Antibody variants against a TfoX N-terminal domain-containing protein

The target is a TfoX N-terminal domain-containing protein from Alphaproteobacteria: MAYDKGLAQIMRDDLCDVIGISVKKLFGGLAFMYAGHMVCGIHKDGAMFRVGKDQEAEAKAIEGAGDMMFTGRKMGGLIDVTDEAFVDDNRRALCMGMALLHAQSLPPKS

The starting antibody Fv, numbered sequentially along each chain: VH: QVQLVQSGAEVKKPGASVKVSCKAFGYIDRLSSIHWVRQAPGQGLEWVGWIIPLTGRTNYAQKFQGRVTMTRDTSISTAYMELSRLRSDDTAVYYCARASLHKQASDIWGQGTMVTVSS VL: DIQMTQSPSSVSASVGDRVTIACRASESIDNFLNWYQQRPGKAPQLLIYAASKLQSGVPSRFSGSGSGTDFTLTINSLQPEDFATYYCQQYVMGILTFGGGTKLEIK

Predicted structure:
């Protein structure tokens, strides 16, 4: 199993009734898309959120949130959260709110 | 169940400021936004802006940039809209409304606050 | 940015009629469109969200359709309480834009 199905279910439950959400299977994980833009996802190392560059510093101030690294490189506008941060309802709600706000600020993809 | 109750009518002179409150009673989803929408007498609806109480983030319609400030006090479940440098064409009923992030639609509305700007 | 054109601006109809109201966006807004009803002297009330989904408590005689740029609100078998003004509203890119409204009057 490439990703934690328990964490994925928590993320699905947060998003199941959000208008414009779709799910995309990716190599090693799941991505949740809003109007064609990635919002958040579950990968082998846990949960990630696309909060955008202008919210990145605020998002990283949340205990358990940090830079998302891919092949040793920082991925701008993306954060990883610890499992402890993700299962905490308050910290997860802040991350999810920032990610949805960012996605909703973008023009829909066709 | 969930209600938004707004502060009372205001009469102001041109150049003054007004601050309208919107208090929520009952449960509001943590991922909700509070929108402010105004309606001049005999006219349609005009969006002023929104605030997300969870984070305090705002977005204002371009027309109101520099004149409007939206804030909240989460300890008393209240959102505020302050409009400065008032002019006669700001005379309108100002509504607050809740939109959940799920629906992205204003499904709960306050009763409206009449703001009259006259000499 | 996105302009919402609503037509007609007013319509006269009788109880029992079927009424349609159109809303056109200047660019594609997918299904991110809501419809509101406003009775005289009252706050607006949500009727339809996501172009076609009925808000809880709204009678089934109301329906919405469309996607992209062209949207329609339909009222089947008009009732006396339906005489009001109707607004469409888009919410793409974190900005809300209302249509100009359609006043539905009794004939």
């Amino acid at each position: 199993m490439a990703y934690d199905k328990g964490l994925a279910q928590i993320m699905r439950d947060d998003l199941c009734d959000v208008i414009g959400i779709s799910v995309k299977k990716l190599f090693g994980g799941l991505a949740f898309m809003y109007a064609g833009h990635m919002v958040c996802g579950i990968h082998k190392d846990g949960a990630m959120f696309r909060v955008g560059k202008d919210q990145e510093a605020e998002a990283k101030a949340i205990e358990g949130a940090g830079d998302m690294m891919f092949t040793g490189r920082k991925m701008g506008g993306l954060i990883d959260v610890t499992d402890e941060a993700f299962v905490d309802d308050n910290r997860r709600a802040l991350c999810m709110g920032m990610a949805l706000l960012h996605a909703q600020s973008l023009p829909p993809k066709s | 169940q969930v209600q938004l109750v707004q502060s009372g009518a205001e009469v102001k002179k041109p150049g003054a400021s007004v601050k309208v409150s919107c208090k929520a009673f009952g449960y509001i989803d943590r991922l909700s936004s509070i929108h402010w929408v105004r309606q001049a007498p005999g006219q349609g609806l005009e969006w002023v802006g929104w605030i997300i109480p969870l984070t305090g983030r705002t977005n204002y319609a371009q027309k109101f940039q520099g004149r409007v400030t939206m804030t909240r006090d989460t300890s008393i479940s209240t959102a505020y809209m302050e409009l400065s440098r008032l002019r006669s064409d700001d005379t309108a009923v100002y509504y607050c409304a809740r939109a959940s992030l799920h629906k992205q639609a204003s499904d709960i509305w306050g009763q409206g606050t009449m703001v009259t700007v006259s000499s | 940015d996105i302009q919402m054109t609503q037509s007609p601006s007013s319509v006269s109809a009788s109880v029992g009629d079927r009424v349609t109201i159109a809303c056109r966006a200047s660019e594609s807004i997918d299904n991110f469109l809501n419809w509101y009803q406003q009775r005289p002297g009252k706050a607006p009330q949500l009727l339809i969200y996501a172009a076609s989904k009925l808000q809880s408590g709204v009678p089934s005689r109301f329906s919405g359709s469309g996607s992209g740029t062209d949207f329609t609100l339909t009222i089947n078998s008009l009732q006396p309480e339906d005489f009001a003004t109707y607004y469409c509203q888009q919410y793409v890119m974190g900005i809300l834009t209302f249509g100009g409204g359609t006043k539905l009057e009794i004939k």

All structures and binding effects here are predictions from modelled interfaces, not measurements.

Q: What happens with tyrosine in place of heavy Arg57 and isoleucine in place of light Val92?

A: Predicted affinity falls sharply. In the starting design, heavy Arg57 in CDR-H2 forms a salt bridge with target Glu58, hydrogen-bonds to Gln55 and lies against Leu101. Light Val92 in CDR-L3 meets target Pro108. The candidate cannot be placed reliably on the target, and the two mutations cannot be judged separately.

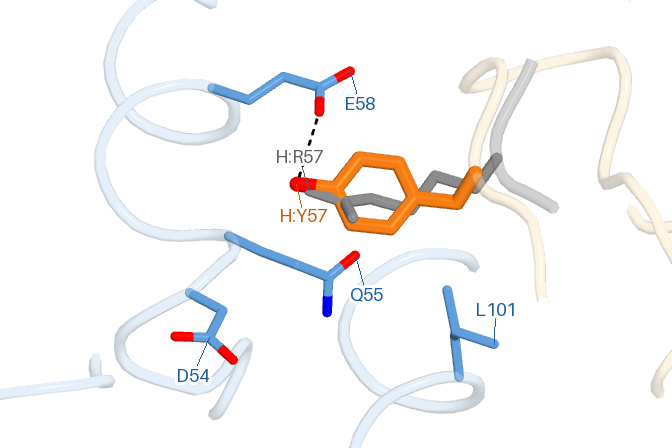
Tyrosine in place of heavy Arg57, with the old side chain gray, the new orange, and target Asp54, Gln55, Glu58 and Leu101 blue. Here and below, any dashes link polar atoms that lie close in one sampled model; a bond that most other predictions lack is treated as absent in the text.

Q: How does isoleucine fare in place of heavy His102, in CDR-H3?

A: Predicted affinity is about the same. Isoleucine loses the hydrogen bond to the target Asp14 backbone but keeps the packing against Asp17 and Val18 and the main-chain bond with Ile19, which may matter more.

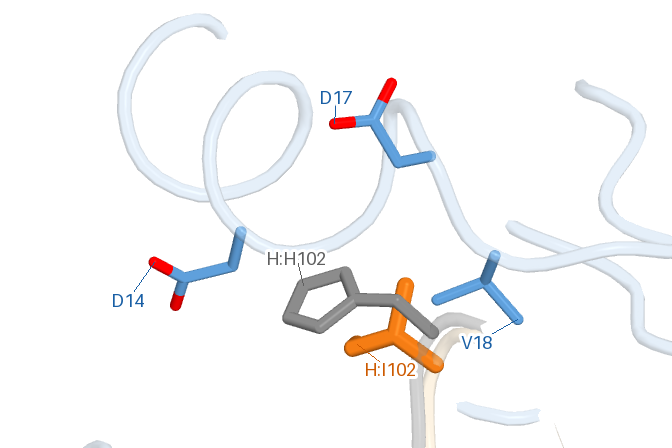
Isoleucine in place of heavy His102, near target Asp14, Asp17 and Val18.

Q: What about glycine in place of heavy Arg57?

A: This is predicted to weaken binding greatly, and no dependable bound structure emerges. Glycine and tyrosine both lack the positive charge that pairs with target Glu58, suggesting that arginine acts as an anchor.

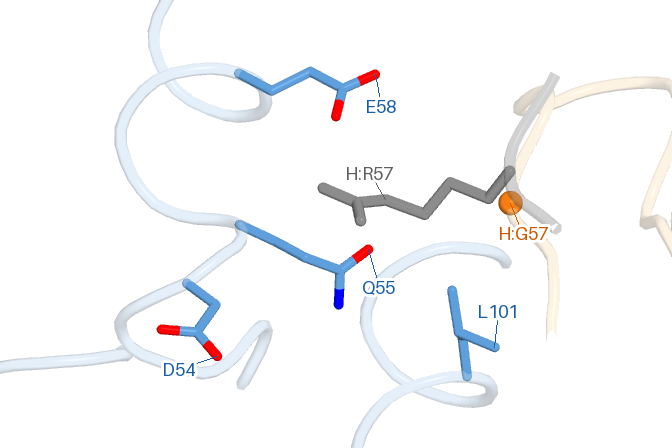
Glycine in place of heavy Arg57, near target Asp54, Gln55, Glu58 and Leu101.

Q: What follows from arginine in place of heavy Leu101, in CDR-H3?

A: A large drop in affinity is expected. The leucine rests against target Leu100, a nonpolar contact that probably suits a long, charged side chain poorly. The new arrangement is too uncertain to describe.

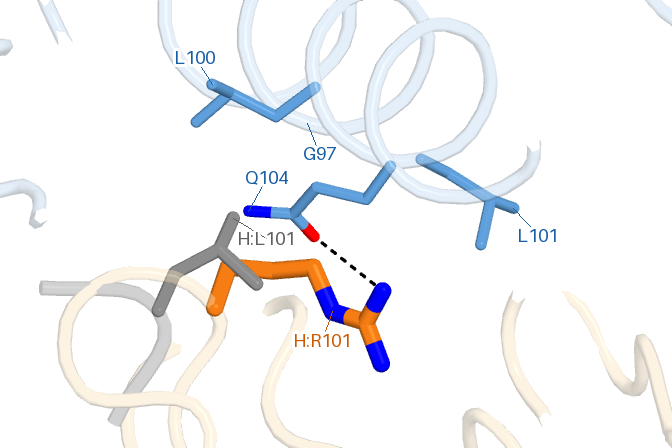
Arginine in place of heavy Leu101, near target Gly97, Leu100, Leu101 and Gln104.

Q: What does glycine do in place of light Tyr49, a framework residue?

A: Predicted affinity falls steeply. The tyrosine is one of several light-chain residues around target Ile19. Removing its ring may open that enclosure, although the candidate yields no trustworthy complex to inspect.

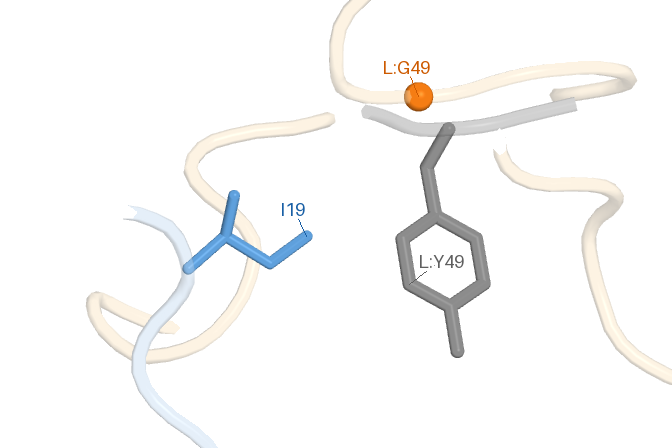
Glycine in place of light Tyr49, beside target Ile19.

Q: And valine in place of light Met93, in CDR-L3?

A: The mutation is expected to reduce affinity greatly. Methionine touches target Pro107 while its backbone bonds to that of target Gln104. Shorter, branched valine may lack the reach or distort the loop, but its placement is unresolved.

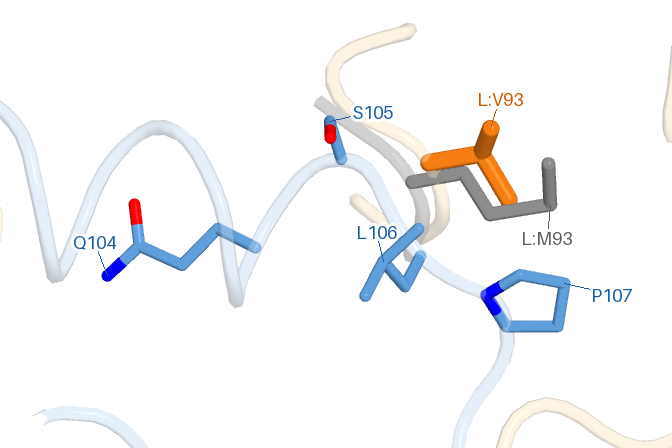
Valine in place of light Met93, near target Gln104, Ser105, Leu106 and Pro107.

Q: How does serine in place of heavy Lys103, in CDR-H3, compare?

A: Predicted binding is essentially unchanged, so the starting design remains the parent sequence. Either residue only grazes target Ile19. Heavy His102 and Gln104 lose hydrogen bonds to the target backbone at Asp14 and Ile19, respectively, at little apparent cost.

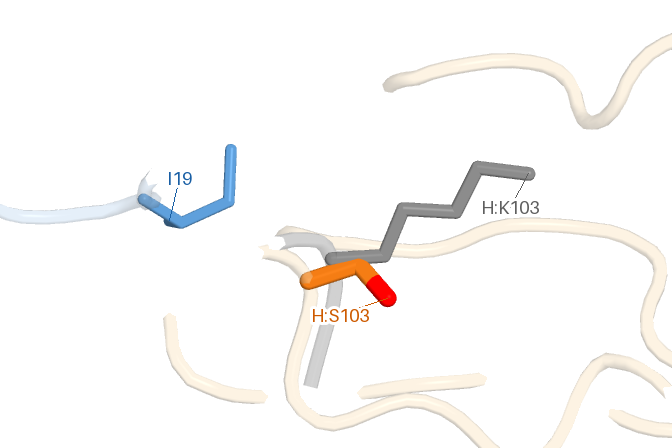
Serine in place of heavy Lys103, beside target Ile19.

Q: What happens with leucine in place of light Gly94, in CDR-L3?

A: Predicted affinity rises sharply, and this candidate becomes the parent sequence. Glycine offers a backbone hydrogen bond to target Gln104, whereas leucine packs against target Leu101, Gln104 and Ser105. The added surface probably outweighs that bond and the other losses: heavy Gln104's bond to target Ile19 and packing with Tyr34, and light Phe32's contact with target Gly20.

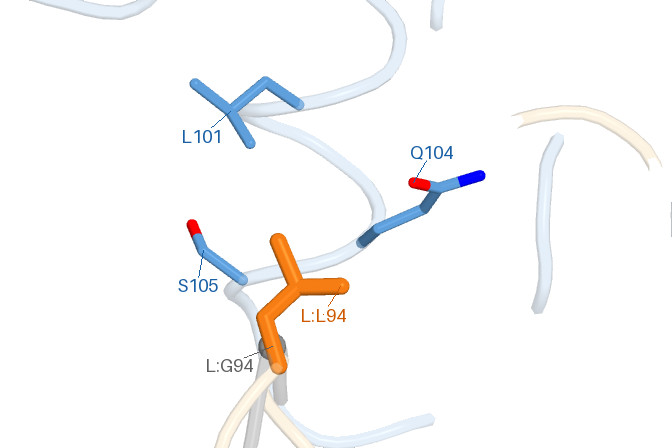
Leucine in place of light Gly94, near target Leu101, Gln104 and Ser105.

Q: What about arginine in place of heavy Trp50, in CDR-H2, with leucine in place of light Met93?

A: Together they are predicted to weaken binding. Tryptophan's broad ring lies against target Leu101, which arginine scarcely reaches. Light Leu93 keeps target Pro107 and exchanges Ser105 for Leu106. Lost aromatic packing is a plausible cause, but neither mutation is isolated.

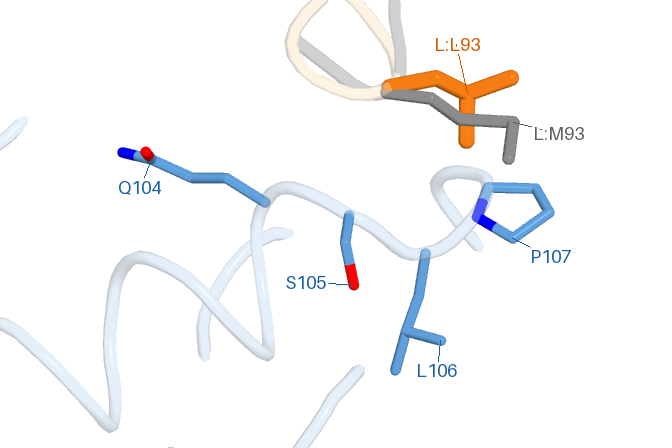
Leucine in place of light Met93, near target Gln104, Ser105, Leu106 and Pro107.

Q: How does histidine fare in place of heavy Thr55, in CDR-H2?

A: It is expected to reduce affinity. Threonine brushes target Glu58 and Leu94, while histidine skims Gln55, Glu58, Met98 and Leu101 without settling against any. The larger polar ring may fit awkwardly, though such faint contacts explain little.

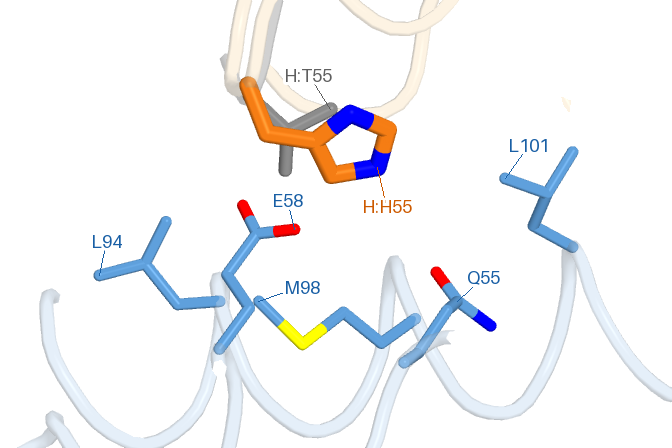
Histidine in place of heavy Thr55, near target Gln55, Glu58, Leu94, Met98 and Leu101.

Q: What follows from valine in place of heavy Arg30 and tyrosine in place of heavy Gln104?

A: Predicted affinity falls a long way. In CDR-H1, arginine hydrogen-bonds to target Asn90 and the Asp89 backbone, whereas valine merely grazes Ala93. In CDR-H3, tyrosine still lies against target Gln104 but loses glutamine's hydrogen bonds to that residue and Tyr34. Heavy Leu101 also parts from target Leu100. Either mutation, or both, could be responsible.

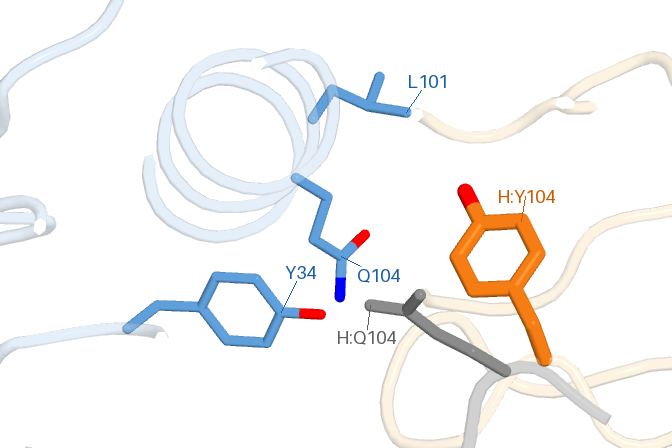
Tyrosine in place of heavy Gln104, near target Tyr34, Leu101 and Gln104.

Q: With light Leu94 now present, what does isoleucine do in place of heavy His102?

A: Again, little change in affinity is expected, and the parent sequence stays. Packing against target Asp17 and Val18 survives, while the hydrogen bonds to Asp14 and Ile19 disappear and several contacts elsewhere shift. This position seems to depend mostly on packing.

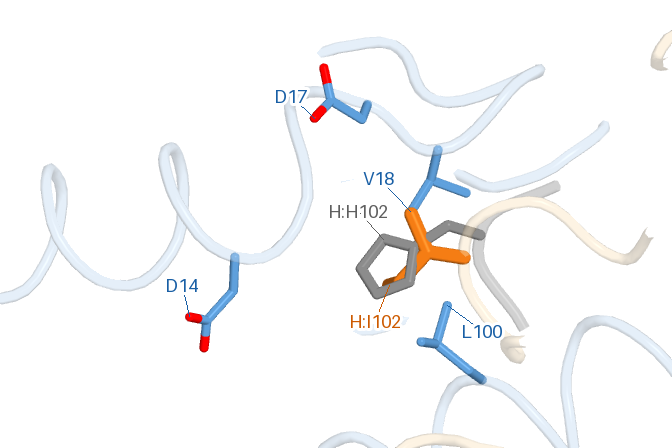
Isoleucine in place of heavy His102, with target Asp14, Asp17, Val18 and Leu100.

Q: And leucine in place of light Phe32, in CDR-L1?

A: Binding is predicted to weaken. Phenylalanine sits against target Tyr34 and Pro108, and leucine hardly touches either. A flat aromatic face probably matches those two rings better than a smaller, branched side chain.

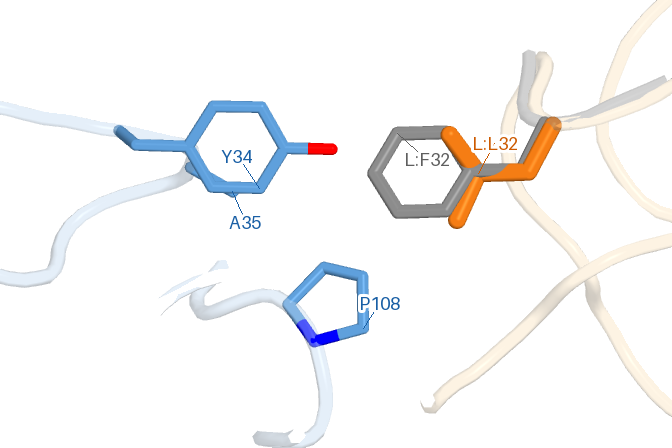
Leucine in place of light Phe32, near target Tyr34, Ala35 and Pro108.

Q: What happens with valine in place of heavy Thr55 and histidine in place of light Tyr91?

A: The pair is expected to enhance affinity, and both enter the parent sequence. Valine has a methyl where threonine has a hydroxyl, and it replaces glancing contacts with packing against target Met98. Light position 91, in CDR-L3, has no lasting target contact before or after. Heavy Gln104 loses its bond to target Gln104, and light Leu94 leaves target Ser105. Neither mutation can be credited alone.

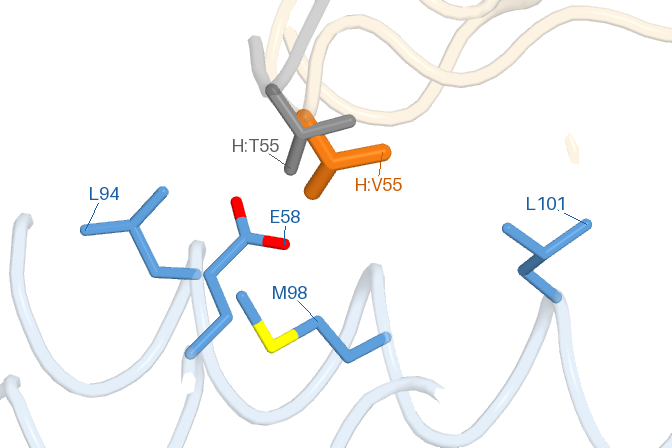
Valine in place of heavy Thr55, near target Glu58, Leu94, Met98 and Leu101.

Q: How does asparagine in place of light Leu94 compare?

A: Predicted affinity falls. Asparagine keeps leucine's contact with target Gln104 and adds a hydrogen bond to Ser105. That bond may not repay the cost of taking a polar amide out of water.

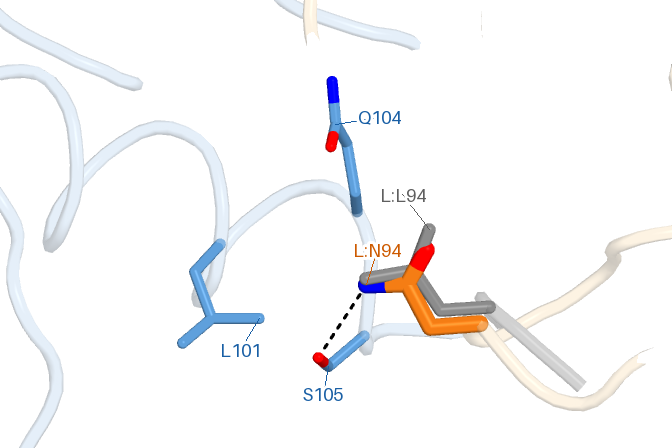
Asparagine in place of light Leu94, near target Leu101, Gln104 and Ser105.

Q: What about phenylalanine in place of heavy Ile52, in CDR-H2?

A: This mutation is predicted to strengthen binding and is carried forward. The ring keeps isoleucine's contact with target Leu101 and extends to Gly97, whose lack of a side chain probably leaves room on the helix. Heavy Gln104 also regains its bond to the target Ile19 backbone.

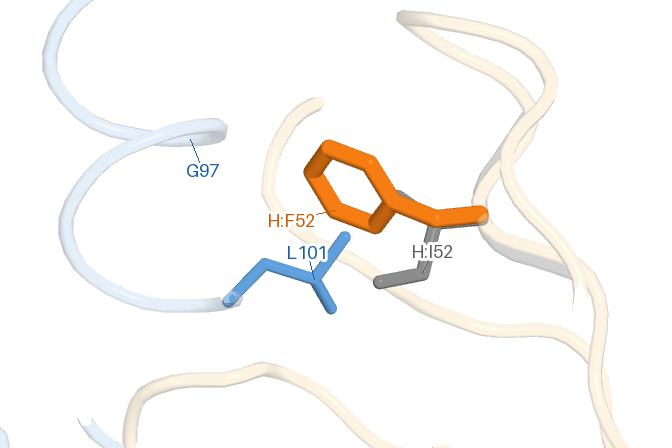
Phenylalanine in place of heavy Ile52, near target Gly97 and Leu101.

Q: What follows from putting threonine back in place of heavy Val55?

A: Predicted affinity holds roughly steady, and valine stays. Both similarly shaped residues now lie against target Met98. With heavy Phe52 present, shape appears to count more than polarity, so the earlier paired gain still cannot be assigned to valine.

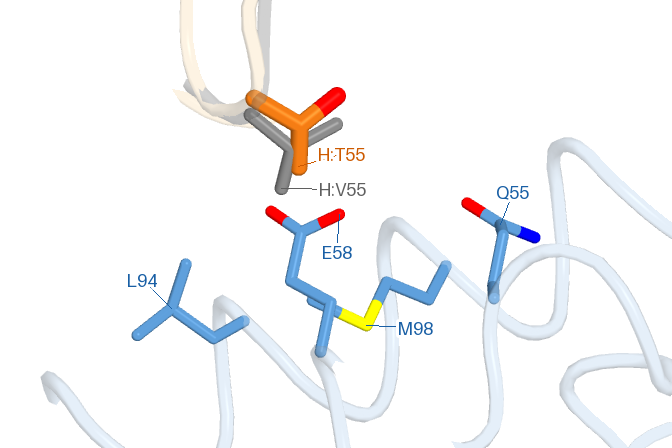
Threonine in place of heavy Val55, near target Gln55, Glu58, Leu94 and Met98.

Q: What does proline do in place of heavy Gln104?

A: It is expected to reduce affinity. Glutamine hydrogen-bonds to target Tyr34 and the Ile19 backbone, and packs against target Tyr34 and Gln104. Proline only brushes target Gln104. Like tyrosine here, it lacks the side-chain amide that seems to suit these partners.

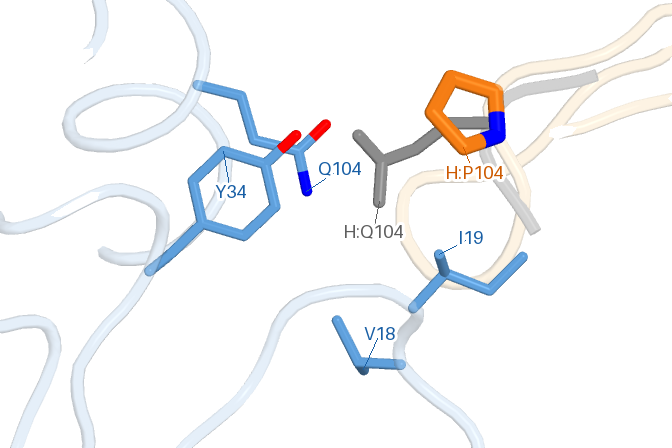
Proline in place of heavy Gln104, near target Val18, Ile19, Tyr34 and Gln104.

The best design overall carries heavy Phe52 and Val55 with light His91 and Leu94, and its predicted affinity is far above the start's: VH: QVQLVQSGAEVKKPGASVKVSCKAFGYIDRLSSIHWVRQAPGQGLEWVGWIFPLVGRTNYAQKFQGRVTMTRDTSISTAYMELSRLRSDDTAVYYCARASLHKQASDIWGQGTMVTVSS VL: DIQMTQSPSSVSASVGDRVTIACRASESIDNFLNWYQQRPGKAPQLLIYAASKLQSGVPSRFSGSGSGTDFTLTINSLQPEDFATYYCQQHVMLILTFGGGTKLEIK

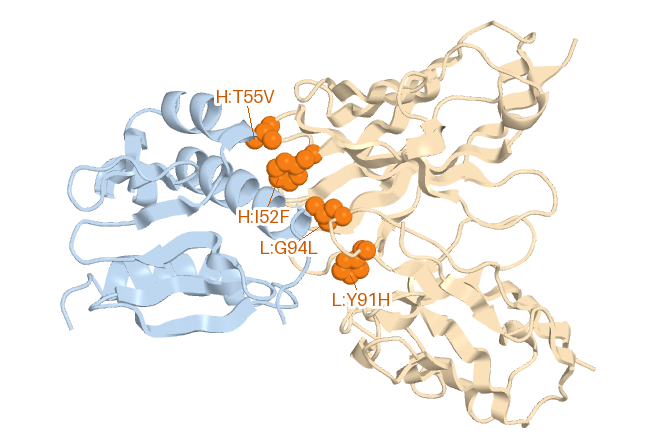
The final complex, with the target pale blue, the binder pale orange and side chains that differ from the start as orange spheres.

The predictions favor nonpolar coverage of the target helix from Ala93 to Ser105. That means leucine at light 94 and heavy 101, phenylalanine at heavy 52, probably tryptophan at heavy 50, and compact valine or threonine at heavy 55. On the target's loops, they favor light Tyr49 against Ile19, light Phe32 against Pro108 and light Met93 against Pro107.

Among polar contacts, they favor heavy Arg57 opposite target Glu58, heavy Gln104 beside target Tyr34 and, less certainly, heavy Arg30 by target Asn90. Heavy 102 tolerates isoleucine, and heavy 103 serine. The changes predicted to be costly include glycine at heavy 57 or light 49, arginine at heavy 101, histidine at heavy 55, proline at heavy 104, asparagine at light 94, and smaller side chains at light 32 or 93.